User: The target is the DUF4180 domain-containing protein from Providencia.

Target sequence: MNYQIVTINESPTLIFQNLPTQINDLLNLVMDASLTEGIKTIALPVDELAPAFFTLSSGYAGELLQKLTNYAIHTLIIGDIEHVKKQSKPFNDFVLEANKGHSINFINML

Starting minibinder: MKYTKEEVAKRLMELAERLKKYNPELAEDVLQYIFWFKPYAQSEEEAKRVLRRMLNYLNETGDDHPVVQEIKSFVEEVLSE

This is the structural model for those sequences.
């Protein structure tokens, strides 16, 4: 089982685990589960994301998040966010700006 | 903006290539902002916030190299709209 359903702030959320490393496999996993359960809020563990996600110039994060947002999926990235923010200034800025919106949010959960 | 996102990204990519010859690490950081700006920013307002972040970062470096100044000047022009 790659996900479980948990209610966060009265909103059902798909919390994923054991993420596939290939972006198309991850997209298929998330979108299939969202369609099956009728749930549009998902949570991805930050420490399971492929390294390319954290290098914005790879295009990984942009492709993943744009496609999820196009399907009206609200994406939570959960875990030790402060650790990943310190790795580069552009990624730190990306996290700060994303958290001002409602499409993708980075949530520090230790 | 008086430029399209495509025009802005194209110009910034050209300048980042020139910046690589001087400061490849800073050029990589500029590329990361460009890849955030073009495919991810969903509105003109979001796109401008990305450019403001890049401009602030470049200002904080204190780097006076002509290519860095050219990037800053172009971004300032884009943001003036």
């Amino acid at each position: 089982m790659n996900y479980q359903i948990v209610t966060i702030n009265e909103s059902p959320t798909l919390i994923f685990q054991n993420l596939p490393t290939q972006i198309n496999d991850l997209l298929n996993l998330v979108m299939d589960a969202s369609l099956t359960e009728g749930i549009k809020t998902i949570a991805l563990p930050v420490d399971e994301l492929a390294p390319a996600f954290f290098t914005l110039s790879s295009g990984y994060a942009g492709e993943l998040l744009q496609k999820l947002t196009n399907y009206a999926i609200h994406t939570l990235i959960i875990g030790d966010i402060e650790h990943v923010k310190k790795q580069s200034k552009p990624f730190n800025d990306f996290v700060l700006e994303a958290n001002k919106g409602h499409s993708i949010n980075f949530i520090n959960m230790l | 903006m008086k430029y399209t996102k495509e025009e802005v990204a194209k110009r910034l990519m050209e300048l980042a290539e020139r910046l690589k010859k001087y400061n490849p690490e800073l050029a990589e950081d500029v590329l990361q902002y460009i890849f955030w700006f073009k495919p991810y920013a969903q509105s003109e307002e979001e796109a401008k916030r990305v450019l403001r972040r890049m401009l602030n970062y470049l200002n904080e470096t204190g780097d006076d190299h002509p290519v860095v100044q050219e990037i800053k000047s172009f971004v300032e022009e884009v943001l003036s709209e």

Model: All structures and binding effects here are computed predictions, not experimental findings.

User: What does Trp36Lys + Tyr57Ser do to the binder?

Model: It brings a large predicted loss. In the parent sequence, Trp36 lies against target Asp93, Phe94 and Glu97, and Tyr57 against target Lys89. The variant cannot be placed reliably, perhaps because it gives up both aromatic surfaces.

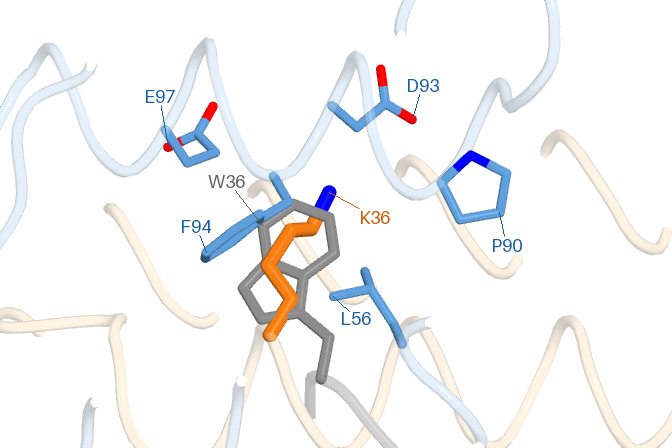
Trp36Lys near target Asp93, Phe94 and Glu97, with the old side chain gray, the new one orange and target residues blue. In every panel, a dashed line is a polar contact in that particular model; the discussion ignores those that don't recur across predictions.

User: And Gln32Arg + Tyr33Gln?

Model: Predicted affinity decreases sharply. Gln32 touches target Thr55, Leu56, Ser57 and Pro90 and hydrogen-bonds to the Leu56 backbone, while Tyr33 meets target Pro90 and hydrogen-bonds to Asp93. The variant's binding position is uncertain, but disturbing both bonds could explain the loss.

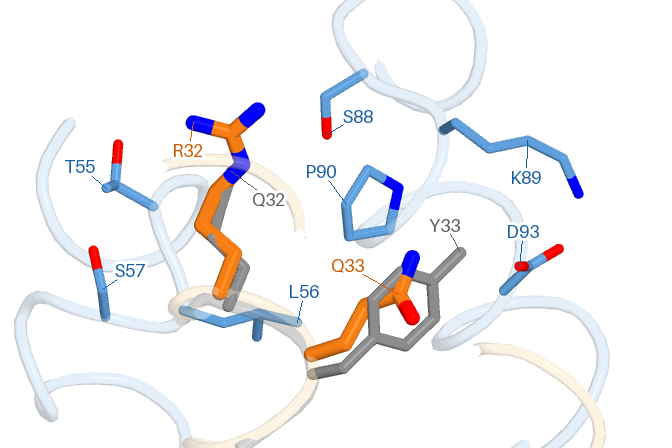
Gln32Arg + Tyr33Gln, laid onto the parent's pose, near target Leu56, Pro90 and Asp93.

User: How does Gln32Tyr + Phe35Leu fare?

Model: It is far inferior by the score. Gln32's amide is replaced, along with the Phe35 ring that rests on target Ser57. No dependable arrangement emerges, so the cause is unclear.

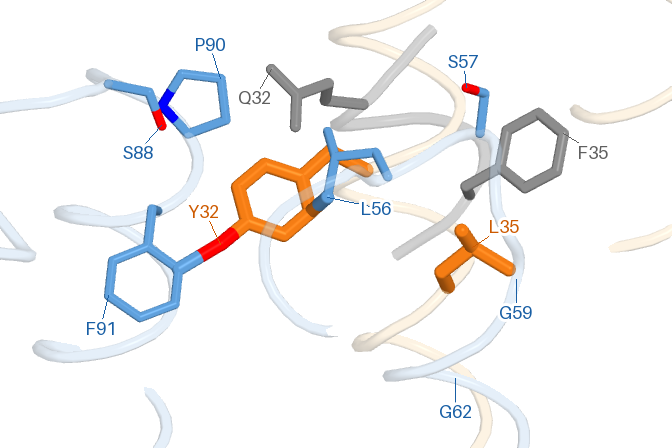
Gln32Tyr + Phe35Leu near target Leu56, Ser57 and Pro90.

User: What about Gln32Val + Arg53Tyr?

Model: This is computed to be unfavorable. Val32 still touches target Leu56 and Pro90 but loses Thr55, Ser57 and the backbone hydrogen bond. Tyr53 trades arginine's salt bridges with target Asp93 and Glu97 for hydrogen bonds to Glu97 and Lys100. Either exchange could be responsible.

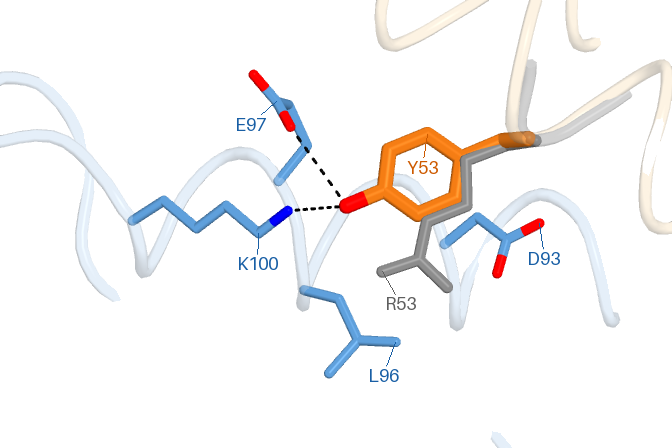
Arg53Tyr near target Asp93, Glu97 and Lys100.

User: Tyr33Phe + Glu60Asp?

Model: The pair is expected to hurt. Phe33 keeps target Pro90 but, lacking a hydroxyl, loses the bond to Asp93, and binder Gln32 leaves target Thr55. Glu60 only grazes target Lys89, so the missing hydroxyl seems likelier to matter than the shorter Asp60.

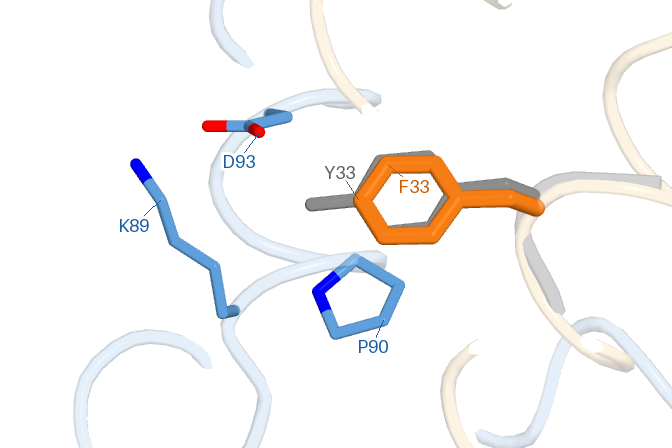
Tyr33Phe near target Lys89, Pro90 and Asp93.

User: What happens with Leu31Phe + Tyr33Trp?

Model: Predicted affinity decreases. Phe31, like leucine, merely brushes target Ser57. Trp33 retains target Pro90 and the Asp93 hydrogen bond and adds Lys89, so the contacts do not explain the decline.

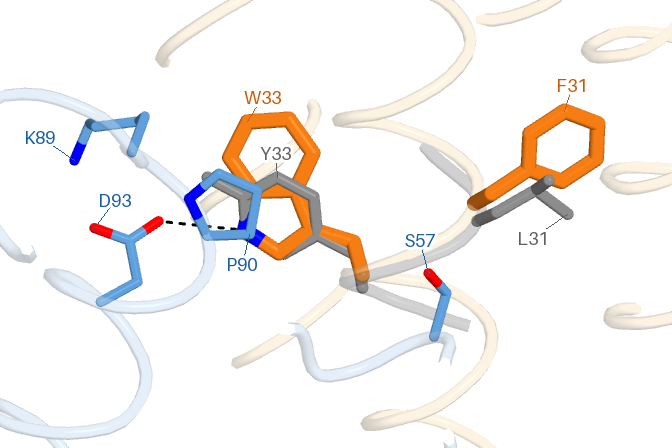
Leu31Phe + Tyr33Trp near target Ser57, Lys89, Pro90 and Asp93.

User: And Arg53Tyr + Tyr57His?

Model: This is a predicted gain, and the variant becomes the parent sequence. Tyr53 lies against target Asp93 and Glu97, hydrogen-bonding to the latter. Arginine forms salt bridges there but also sits near the positive target Lys89 and Lys100, so a neutral ring may relieve repulsion. His57 keeps target Lys89, and binder Trp36 gains target Leu56. Neither mutation can be credited alone.

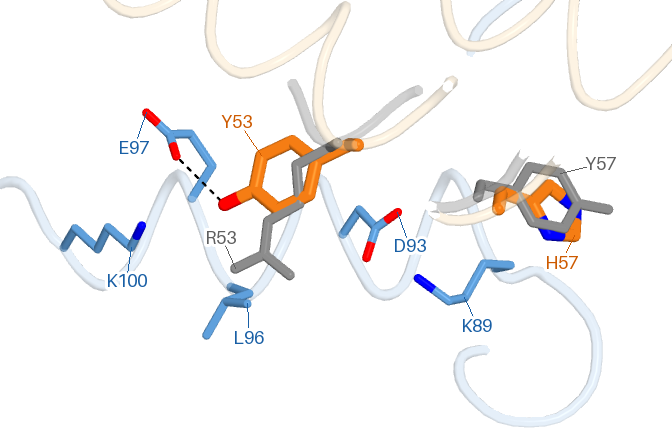
Arg53Tyr + Tyr57His near target Lys89, Asp93, Glu97 and Lys100.

User: How does Gln32Tyr + Phe35Tyr compare?

Model: It is inferior by the score. Tyr32 reaches target Phe91 and Phe94 but gives up Thr55 and the Leu56 backbone bond. Tyr35 adds target Leu56, while binder Glu28 loses its bond to target Ser57. The extra surface apparently fails to repay the lost hydrogen bonds.

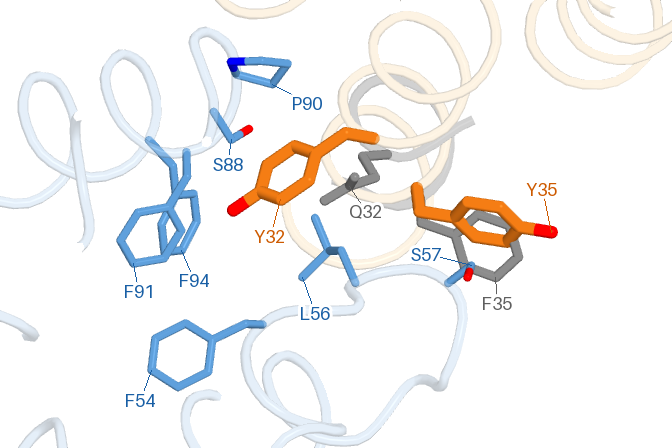
Gln32Tyr + Phe35Tyr near target Leu56, Ser57, Phe91 and Phe94.

User: What about Tyr33Trp + Tyr53Phe?

Model: The result is a predicted loss. Trp33 again adds target Lys89, and binder His57 gains a hydrogen bond to target Asp93. Phe53, however, keeps only Asp93 and loses Glu97. The tyrosine hydroxyl may matter, though Trp33 could share the blame.

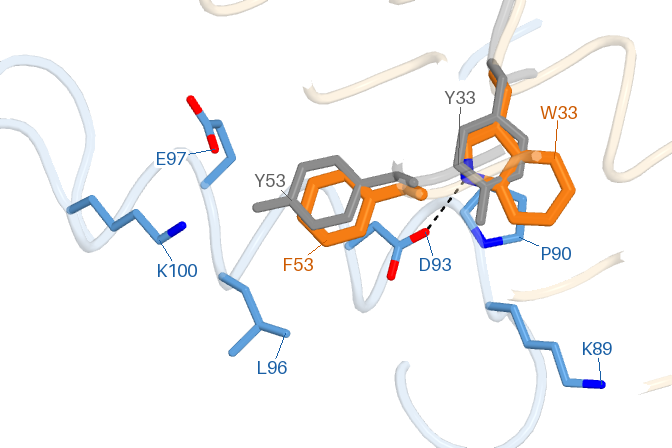
Tyr33Trp + Tyr53Phe near target Lys89, Asp93 and Glu97.

User: Leu31Asn + Gln32Val?

Model: These are expected to hurt badly. Asn31 loses a faint contact with target Ser57, Val32 forfeits target Thr55 and the Leu56 backbone bond, and binder Trp36 also leaves Leu56. Valine's side chain cannot hydrogen-bond, and both newcomers suit a helix less well, which may compound the damage.

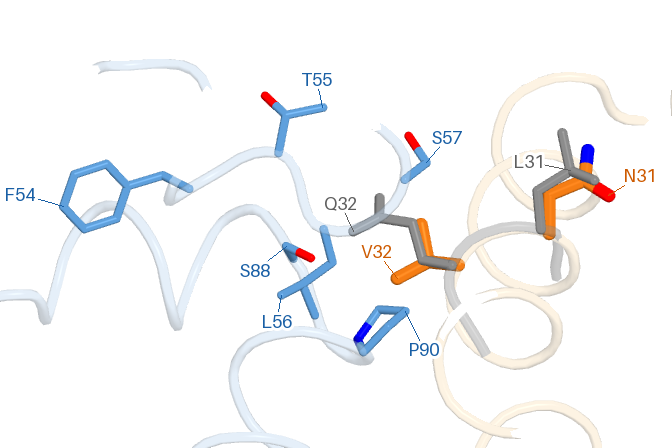
Leu31Asn + Gln32Val near target Thr55, Leu56, Ser57 and Pro90.

User: What does Glu28Asp + Arg49Ala do?

Model: Predicted affinity is about unchanged, and the parent sequence stays. Asp28 drops the hydrogen bond to target Ser57, and Ala49 the salt bridge to target Glu97. Both interactions seem dispensable, perhaps because water competes for them.

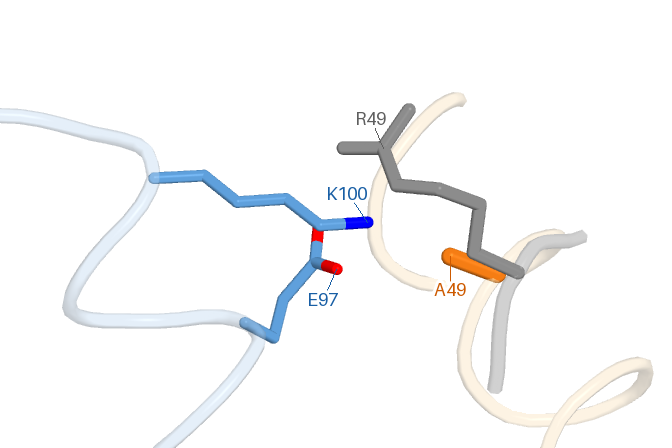
Arg49Ala near target Glu97 and Lys100.

User: And Tyr53Leu + His57Glu?

Model: The combination is computed to be unfavorable. Glu57 still touches target Lys89 but forms no salt bridge. Leu53, like phenylalanine, keeps target Asp93 and loses Glu97, again suggesting value in a polar tip that reaches this acid.

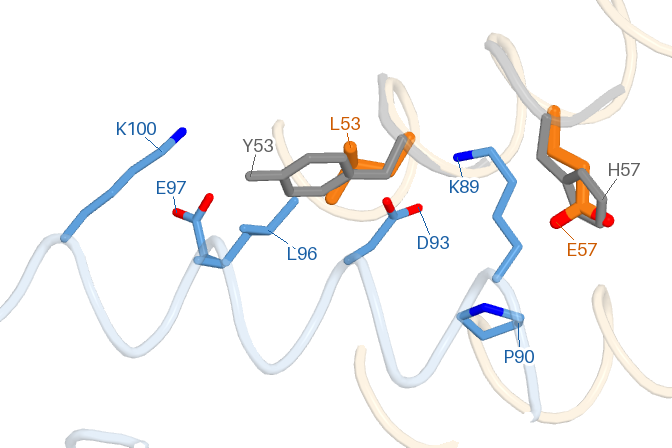
Tyr53Leu + His57Glu near target Lys89, Asp93 and Glu97.

User: How about Asp29Leu + Phe35Asn?

Model: Predicted affinity decreases steeply. Leu29 and Asn35 keep their predecessors' contacts with target Pro90 and Ser57, respectively. Binder His57 gains target Pro90, while binder Tyr40 loses target Gly62. These small shifts do not explain so large a drop.

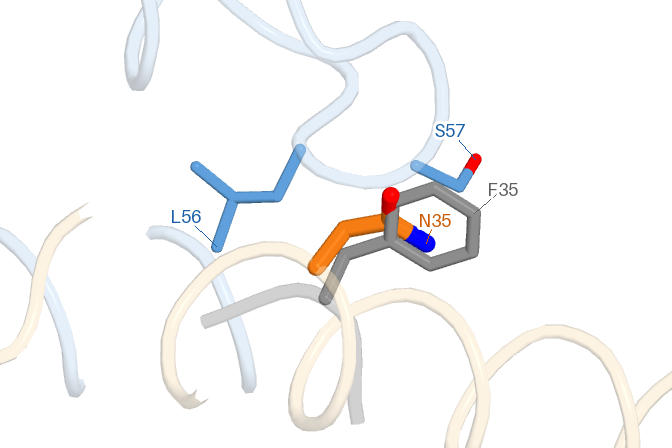
Phe35Asn near target Leu56 and Ser57.

User: Glu28Lys + Asn56Asp?

Model: The variant is about level by the score and is not kept. Lys28 loses the bond to target Ser57, and Asp56 a marginal contact with target Lys89. Position 28 appears to tolerate either charge.

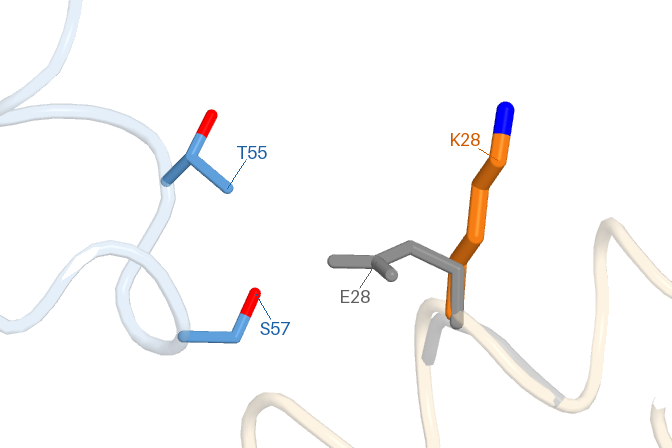
Glu28Lys near target Thr55 and Ser57.

User: What happens with Phe35Gly + Pro39Ala?

Model: This is expected to help, and it becomes the parent sequence. Gly35 only skims target Leu56 and Ser57. Where Pro39 grazes target Gln66, Ala39 settles against target Gly62, and binder Gln42 now meets Gln66. Removing the ring and the rigid proline may together let this end of the second helix sit closer.

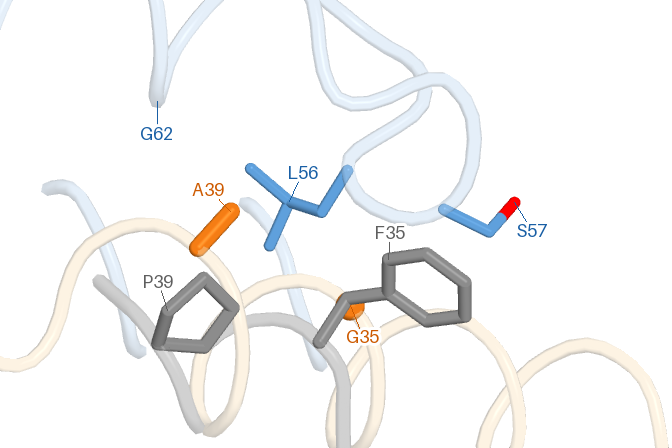
Phe35Gly + Pro39Ala near target Leu56, Ser57 and Gly62.

User: And Ala39Thr + Glu46Gln?

Model: The variant is superior by the score and is carried forward. Thr39 keeps target Gly62, and may better fill the space beside a residue with no side chain. Position 46 has no lasting target contact before or after, so the contacts leave the cause open.

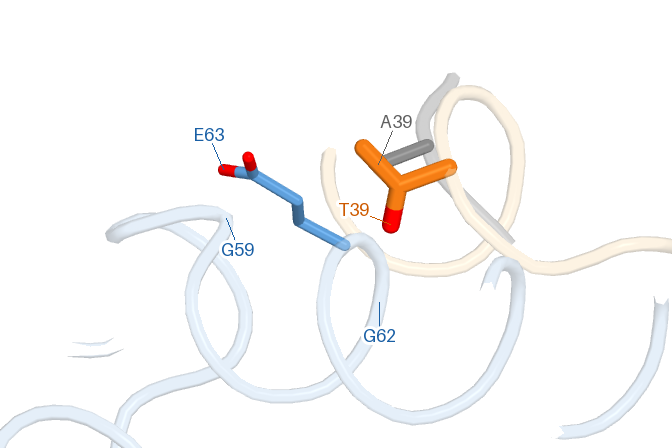
Ala39Thr near target Gly59, Gly62 and Glu63.

User: Which design is best overall?

Model: The one carrying Phe35Gly + Pro39Thr + Glu46Gln + Arg53Tyr + Tyr57His. It is far superior to the start by the score, with a confidently predicted interface.

Its sequence: MKYTKEEVAKRLMELAERLKKYNPELAEDVLQYIGWFKTYAQSEEQAKRVLRYMLNHLNETGDDHPVVQEIKSFVEEVLSE

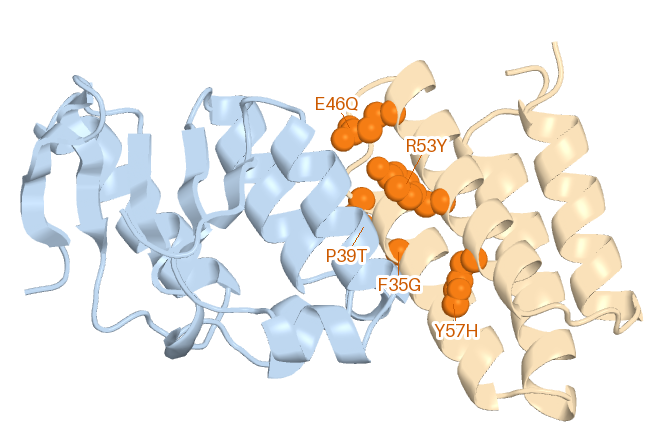
The final complex, with the target pale blue, the binder pale orange and side chains that differ from the start as orange spheres.

User: What does this target want from a binder?

Model: The predictions favor a second helix anchored by an amide and two aromatics. Gln32 bonds to the target Leu56 backbone, Tyr33 covers target Pro90 and bonds to Asp93, and Trp36 spans target Leu56, Asp93, Phe94 and Glu97. Further along, they favor small side chains at 35 and 39, with Thr39 against target Gly62. In the following loop, Tyr40 touches target Leu65 and Phe94 and bonds to Thr69, and Gln42 bonds to target Gln66, though neither is varied here.

On the third helix, they favor a neutral, polar ring at 53, where tyrosine bonds to target Glu97 and Lys100, paired with His57 against target Lys89. Binder positions 28, 46, 49 and 56 look tolerant.

Because mutations come in pairs, these preferences are inferences. They argue against replacing Gln32, Tyr33 or Trp36, putting a purely hydrophobic side chain at 53, or adding bulk at the expense of the central hydrogen bonds.